The target was a YlbF family regulator from Clostridiaceae, possibly a single domain of it.

Target sequence: MNIYDKFNELAAELKIHPDVVAFREAALKIQADETKSKMLEDFRKIQIAAYTESMDTGKVTDETTEKMQNFASVIQTNPDINEYLQAEVRFSILFEDMMKIINDAVGVDVIGAGK

Starting nanobody, numbered sequentially along the chain: QVQLQESGGGLVQPGGSLRLSCAASGDISTIRGYGWYRQAPGHQRELVAVKPGIGLTGYTESVKGRFTISRDNARKMVYLQMNSLKPEDTAVYYCNAQTPLGLPIPDDPYNYWGQGTQVTVSS

A model of the two together, with the target as the first chain:
Amino acid sequence: MNIYDKFNELAAELKIHPDVVAFREAALKIQADETKSKMLEDFRKIQIAAYTESMDTGKVTDETTEKMQNFASVIQTNPDINEYLQAEVRFSILFEDMMKIINDAVGVDVIGAGK
Amino acid sequence: QVQLQESGGGLVQPGGSLRLSCAASGDISTIRGYGWYRQAPGHQRELVAVKPGIGLTGYTESVKGRFTISRDNARKMVYLQMNSLKPEDTAVYYCNAQTPLGLPIPDDPYNYWGQGTQVTVSS
Repeated sequence: MNIYDKFNELAAELKIHPDVVAFREAALKIQADETKSKMLEDFRKIQIAAYTESMDTGKVTDETTEKMQNFASVIQTNPDINEYLQAEVRFSILFEDMMKIINDAVGVDVIGAGK
Repeated sequence: QVQLQESGGGLVQPGGSLRLSCAASGDISTIRGYGWYRQAPGHQRELVAVKPGIGLTGYTESVKGRFTISRDNARKMVYLQMNSLKPEDTAVYYCNAQTPLGLPIPDDPYNYWGQGTQVTVSS
């Protein structure tokens, strides 16, 4: 048995998997629109700032909280960005489950950065 | 609509361990990630641990190396393993489910919350 044949079989199944297709199609719509790309990028920066503050100090500043809540309200009304975010969620669950299966089979923590 | 139900809280001596569980039900296909928060009397609810779907697991500094968040997507469960418990860890612990627009703050309207489970660390 050639393990690379199994890798190629997995890749072929992923390529047509509904959650992967939906995520890829949603991502392409965002990439094609500079305004939506910038909006999503800015949203992610604020979201990262909120999590960084929370982990570093135990709470998020009022300034960051207000920015994020106002921006999230605007994002929620954009259908293409909402489609992208929902597709990303479904893809991330699939990906995490796949990585768990692979990591369990390897049985050794080769990368401990997630500690 | 998502429902979260915590369990596993209790009374434990300093240095002891507890494992909190959170059962998620309903339409969880929209949930980006999960977290654990805690609230001591007279304090604001604070983030303890977060596990996003894609991205790095994060912990507040005071629990790093002692607490571990994990999730089992097949069983729709989220866990918090708490080791080397200290009196300062005494609080109500809340499970949190985050939609893509959710924030790590106690009053966020885009997240779902459980009812909480009491953890008391005393000799």

Every structure and outcome here reflects a computational prediction of the interface rather than a lab measurement.

## I31V and V50T

Binder Ile31 in CDR1 only grazed target Val89, while Val50 in CDR2 rested against target Tyr51. With I31V and V50T in place, predicted binding stayed about level. Val31 brushed target Val89 and Ile93, and Thr50, similar in shape to valine, kept the Tyr51 contact. The starting design remained the current lead.

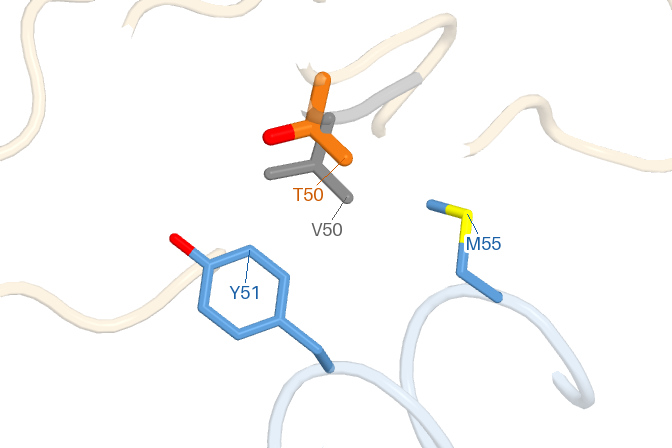
V50T near target Tyr51 and Met55, with the old side chain in gray, the new one in orange and target residues in blue. Each close-up shows one of several predicted models, with close polar atoms joined by dashes; the discussion ignores those that don't recur across predictions.

## L103I

Leu103 in CDR3 lay against target Met68. With L103I, the binder's modelled hold on the target was essentially unchanged. Ile103 kept Met68 and also reached target Ala50 and Thr65, but this patch seemed equally suited to either aliphatic isomer. The substitution was not kept.

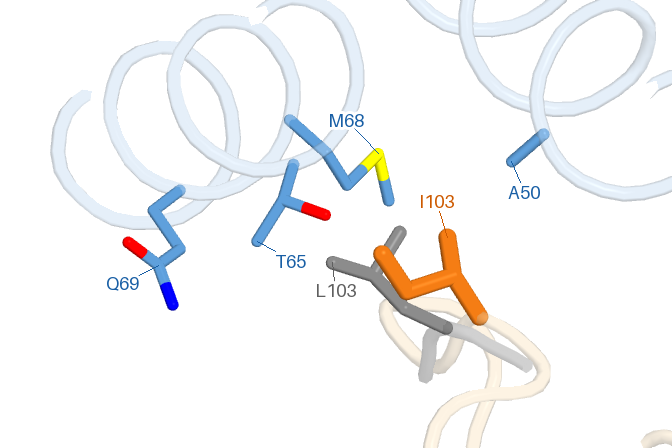
L103I beside target Ala50, Thr65, Met68 and Gln69.

## P52I and L56F

Neither Pro52 nor Leu56, both in CDR2, had a consistent contact with the target. Predicted affinity for the P52I/L56F mutant went up. Ile52 settled against target Tyr51, while Phe56 found no stable partner and binder Arg32 lost its hydrogen bond to that tyrosine. More nonpolar cover for the ring may have helped, although neither substitution was tested alone. This mutant became the current lead.

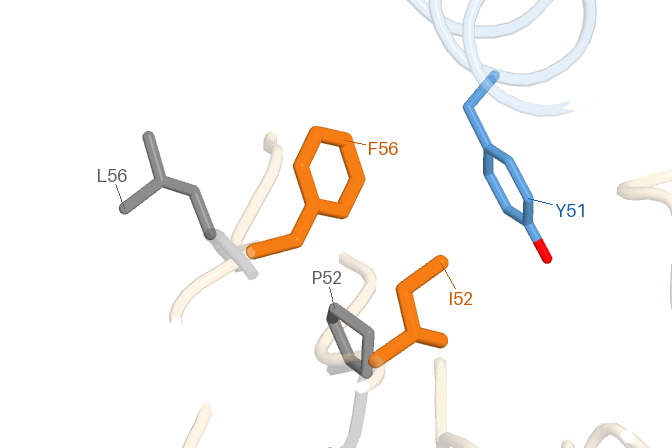
P52I and L56F with target Tyr51.

## I54W

Ile54 in CDR2 sat against target Phe91, Ser92 and Phe95. I54W made for a binder predicted to be about as good as the current lead. Trp54 kept those partners and extended to target Phe23. The aromatic patch apparently had room for a large ring, though isoleucine served as well and was retained.

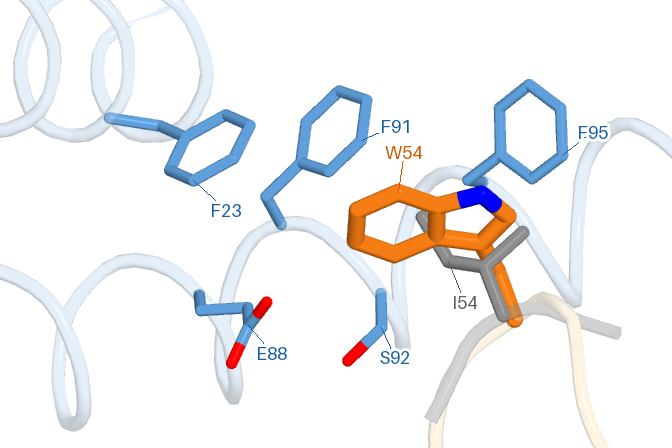
I54W among target Phe23, Glu88, Phe91, Ser92 and Phe95.

## P104Y

Pro104 in CDR3 nestled among target Ala50, Tyr51, Ser54 and Val60. With P104Y in place, predicted binding fell. Tyr104 kept only the Ser54 contact. Proline is compact and restricts the backbone, so tyrosine probably fitted the site poorly and may also have changed the loop's shape. Pro104 stayed.

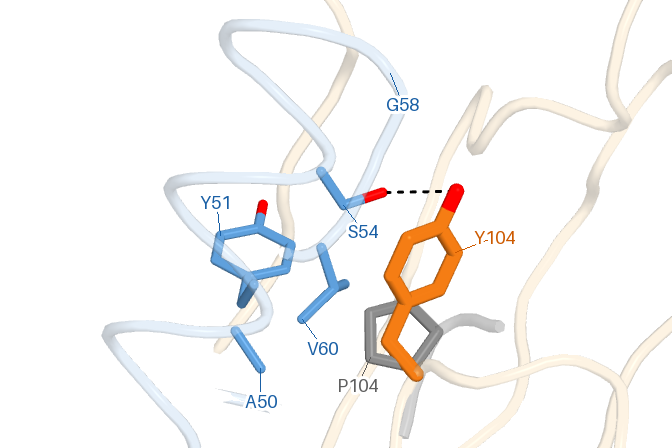
P104Y near target Ala50, Tyr51, Ser54 and Val60.

## G58N

Gly58 in CDR2 made only glancing contact with target Met55. With G58N, the computed hold on the target hardly changed. Asn58 leaned on Met55, and framework Leu47 picked up target Tyr51. There was evidently space for a side chain but little to gain from this one, and it was not adopted.

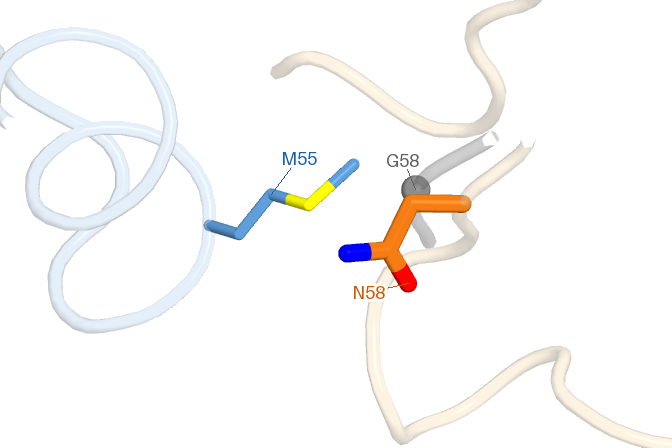
G58N next to target Met55.

## R32N

In the current lead, Arg32 in CDR1 hydrogen-bonded to target Gln47 and touched target Val89. Predicted affinity for the R32N mutant went up. Asn32 kept Val89 but gave up the hydrogen bond, while binder Leu47 gained target Tyr51. The contacts alone did not explain the improvement; a long, charged side chain may have been costly to bury here. This mutant became the current lead.

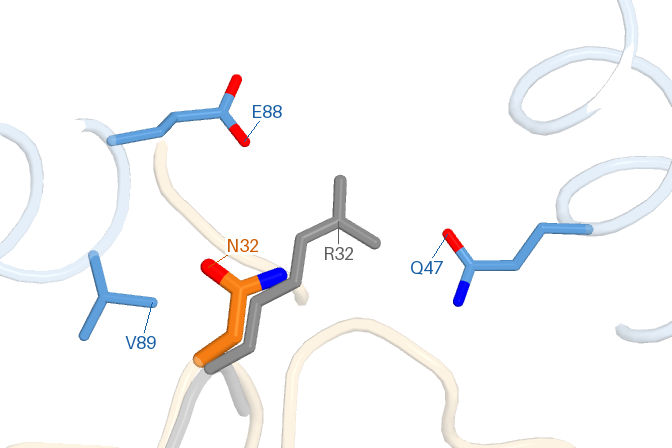
R32N with target Gln47, Glu88 and Val89.

## S29A and I105L

Ser29 in CDR1 skimmed target Val89, and Ile105 in CDR3 contacted target Val60. Together, S29A and I105L made for a binder with much the same predicted affinity. Ala29 remained peripheral, and Leu105 added target Thr65 to the Val60 contact. Both were conservative changes, which probably explained the flat result, and neither was carried forward.

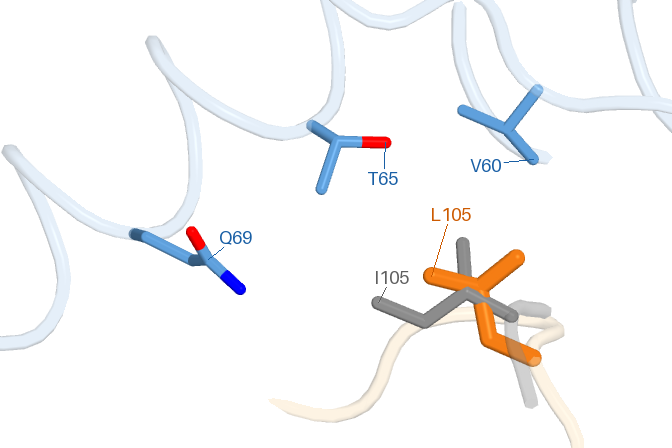
I105L near target Val60, Thr65 and Gln69.

## F56K and P104K

By this point Phe56 in CDR2 lay across target Ile48, Tyr51 and Met55, and Pro104 still met target Ala50, Tyr51, Ser54 and Val60. With F56K and P104K in place, predicted binding fell sharply. The mutant could not be placed reliably on the target, so no new contacts could be assigned. Putting charges into two largely nonpolar sites was a plausible cause, though their separate effects were unknown. The current lead stood.

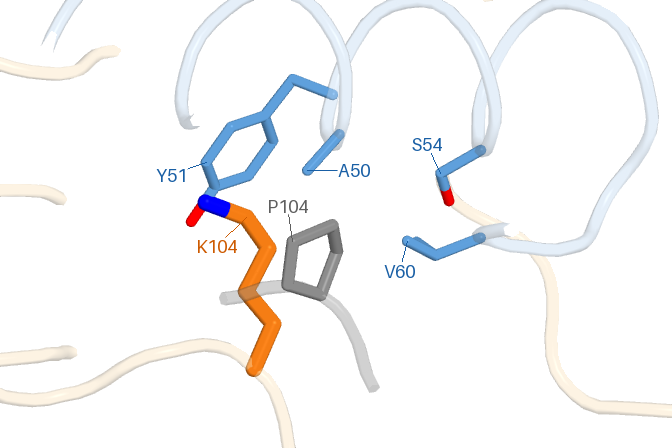
P104K laid onto the earlier design's pose, beside target Ala50, Tyr51, Ser54 and Val60.

## N32I

Asn32 in CDR1 rested on target Val89. With N32I, the predicted hold on the target was about the same. Ile32 touched target Glu88 as well as Val89, while framework Asn73 lost a hydrogen bond to target Glu96. Since polar and nonpolar replacements fared alike, the earlier gain probably came from removing arginine. Asn32 was kept.

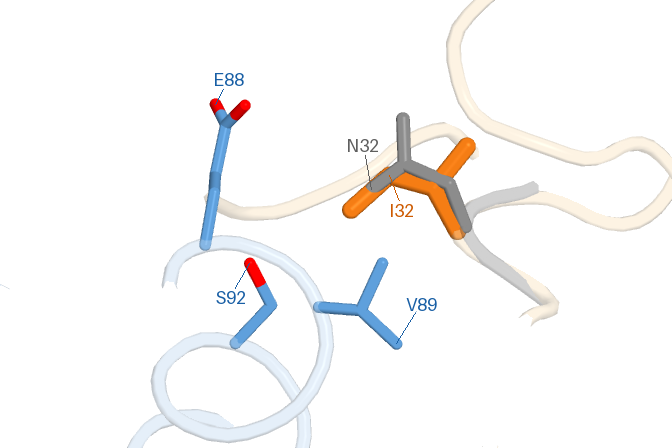
N32I beside target Glu88, Val89 and Ser92.

## G58R and Q98I

Gly58 in CDR2 lay just within reach of target Met55, and Gln98 in CDR3 hydrogen-bonded to target Tyr51. Predicted affinity for the G58R/Q98I mutant stayed roughly the same. Arg58 met Met55, and Ile98 replaced the hydrogen bond with nonpolar contact. Binder Thr60 lost its hydrogen bond to the Met55 backbone, as did the binder's Gly102 backbone to target Gln47. Gains and losses may have cancelled, and the pair was dropped.

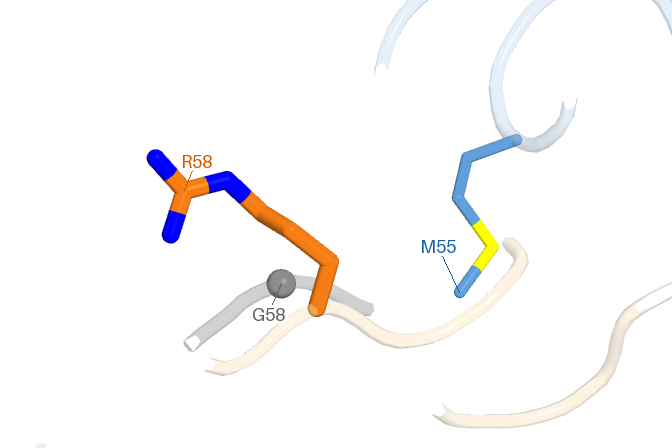
G58R next to target Met55.

## I54G and P104I

Ile54 in CDR2 touched target Ser92 and Phe95, while Pro104 in CDR3 occupied its site by target Ala50, Tyr51, Ser54 and Val60. I54G with P104I made for a far worse predicted binder. Gly54 scarcely reached Ser92, and Ile104 lay against target Met68 and Gln69 instead, with binder Leu103 now at Ala50 and Tyr51. This suggested a displaced CDR3 on top of lost packing in CDR2, but the damage could not be apportioned. Neither substitution was kept.

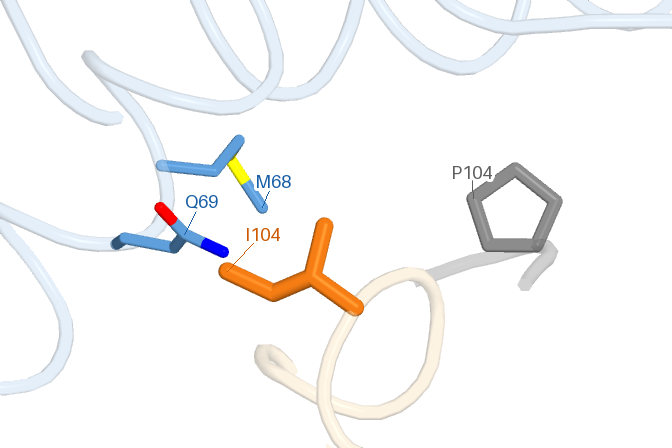
P104I near target Met68 and Gln69, with the old binder laid onto the new pose.

## T30W

Thr30 in CDR1 lightly brushed target Gln86 and Val89. With T30W in place, predicted binding stayed close to that of the current lead. Trp30 lay against target Leu85 and Gln86, and binder Tyr110 gained target Ala72. The ring may have been too near the rim of the interface to contribute much, and Thr30 remained.

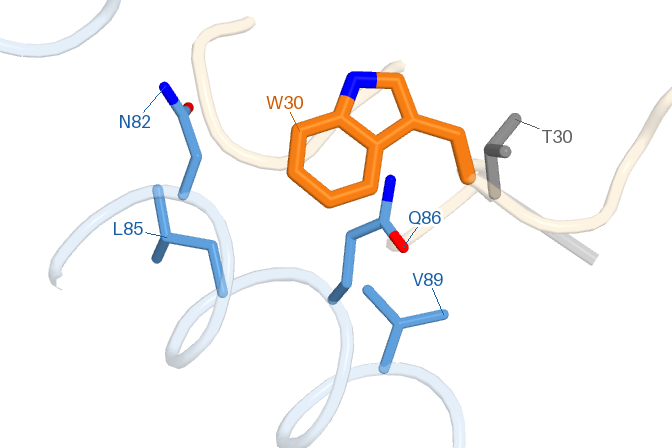
T30W with target Asn82, Leu85, Gln86 and Val89.

## V50R and G53N

In CDR2, Val50 contacted target Tyr51, and Gly53 just reached target Ser92. With V50R and G53N, the modelled hold on the target loosened. Arg50 still met Tyr51 and Asn53 hydrogen-bonded to Ser92, but the framework lost contacts: Thr60 with the target's Met55 backbone, and Arg71 and Asn73 with target Glu96. Either larger residue could have nudged the binder out of position. Both were discarded.

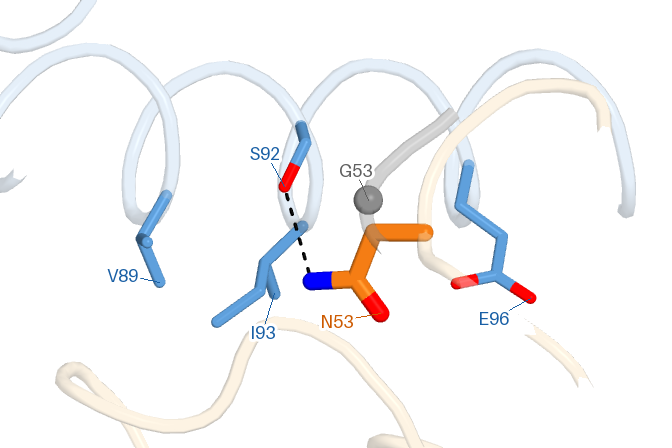
G53N near target Val89, Ser92, Ile93 and Glu96.

## P100M

Pro100 in CDR3 touched target Leu85 and Val89, and its backbone hydrogen-bonded to target Gln47. Predicted affinity for the P100M mutant stayed about the same. Met100 preserved that bond and the Leu85 contact, trading Val89 for target Phe43, while binder Leu101 lost target Phe43 and Gln76. Methionine seemed largely to take over its neighbour's role, and it was not retained.

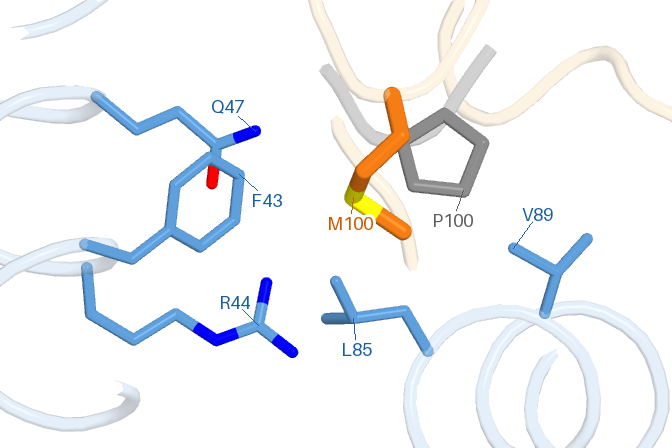
P100M among target Phe43, Arg44, Gln47, Leu85 and Val89.

## G55F

Gly55 in CDR2 had no lasting contact with the target. G55F made for a better predicted binder. Phe55 lay against target Arg44, although binder Tyr110 lost some packing with target Gln76. An aromatic ring can pair with both the aliphatic stem and the charged head of arginine, which may explain the gain. This mutant became the current lead.

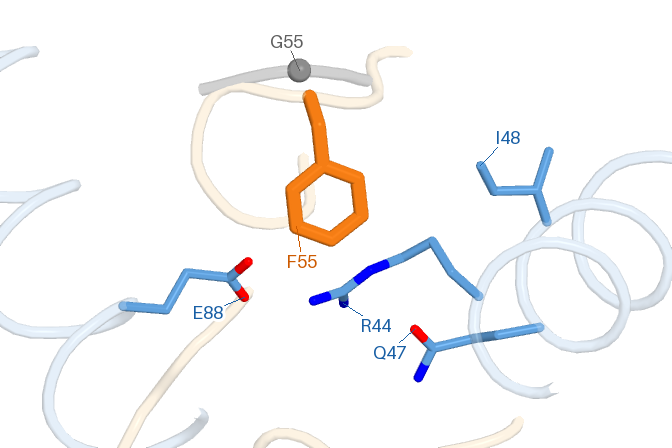
G55F beside target Arg44, Gln47, Ile48 and Glu88.

## G58S

Gly58 in CDR2 was still only marginally in touch with target Met55. With G58S in place, predicted binding stayed about level. Ser58 and binder Val50 gained contact with Met55, but binder Phe56 lost it and Thr60 lost its hydrogen bond to that residue's backbone. The contacts appeared to be redistributed without net benefit, so Gly58 stayed.

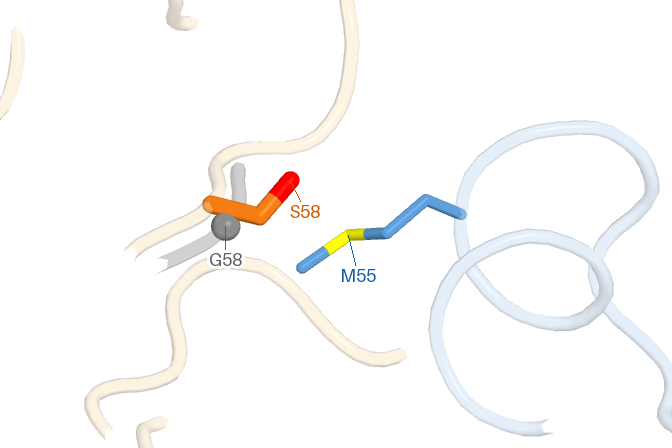
G58S next to target Met55.

## The resulting design

The best design carried R32N, P52I, G55F and L56F. It was predicted to bind far better than the starting nanobody, with moderate confidence in the modelled interface.

Final sequence: QVQLQESGGGLVQPGGSLRLSCAASGDISTINGYGWYRQAPGHQRELVAVKIGIFFTGYTESVKGRFTISRDNARKMVYLQMNSLKPEDTAVYYCNAQTPLGLPIPDDPYNYWGQGTQVTVSS

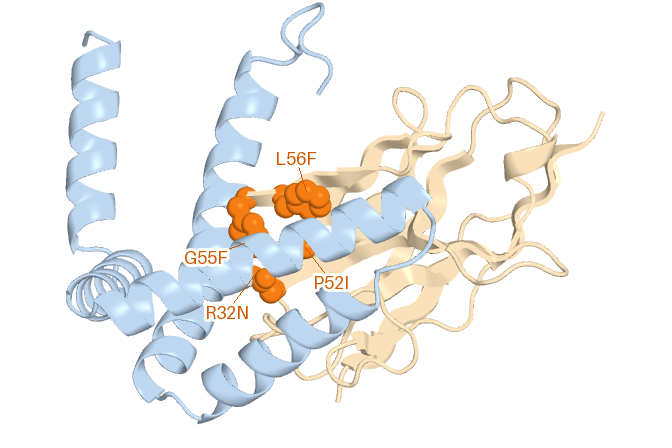
The whole final complex, with the target in pale blue, the binder in pale orange and side chains that differ from the start as orange spheres.

## What the predictions favored

The predictions favored nonpolar cover for the target helix bearing Arg44, Ile48, Tyr51 and Met55. Binder Leu47, Val50, Ile52 and Phe56 surrounded target Tyr51, and an aromatic residue at binder position 55 reached Arg44. On the other side of Tyr51, compact Pro104 in CDR3 was preferred: every mutant that replaced it fared worse, though only tyrosine was tested alone.

The target's Phe91 and Phe95 patch accepted either isoleucine or tryptophan at binder position 54. Aliphatic residues suited binder positions 100, 101, 103 and 105, facing target Leu85, Phe43, Met68 and Val60 respectively. At position 32, uncharged asparagine or isoleucine was favored over arginine.

Polar contacts completed the modelled interface. Binder Lys51 and Arg71 formed salt bridges with target Glu96, Asn73 hydrogen-bonded to target Glu96 and Asp97, and the CDR3 backbone bonded to target Gln47 and Tyr51. Those three side chains were never varied, so their importance was inferred from the structure alone.

The predictions argued against lysines at binder positions 56 and 104 together, against I54G combined with P104I, and against enlarging Val50 and Gly53 to arginine and asparagine at once. Extra contacts from positions 30 and 58 brought no clear predicted gain.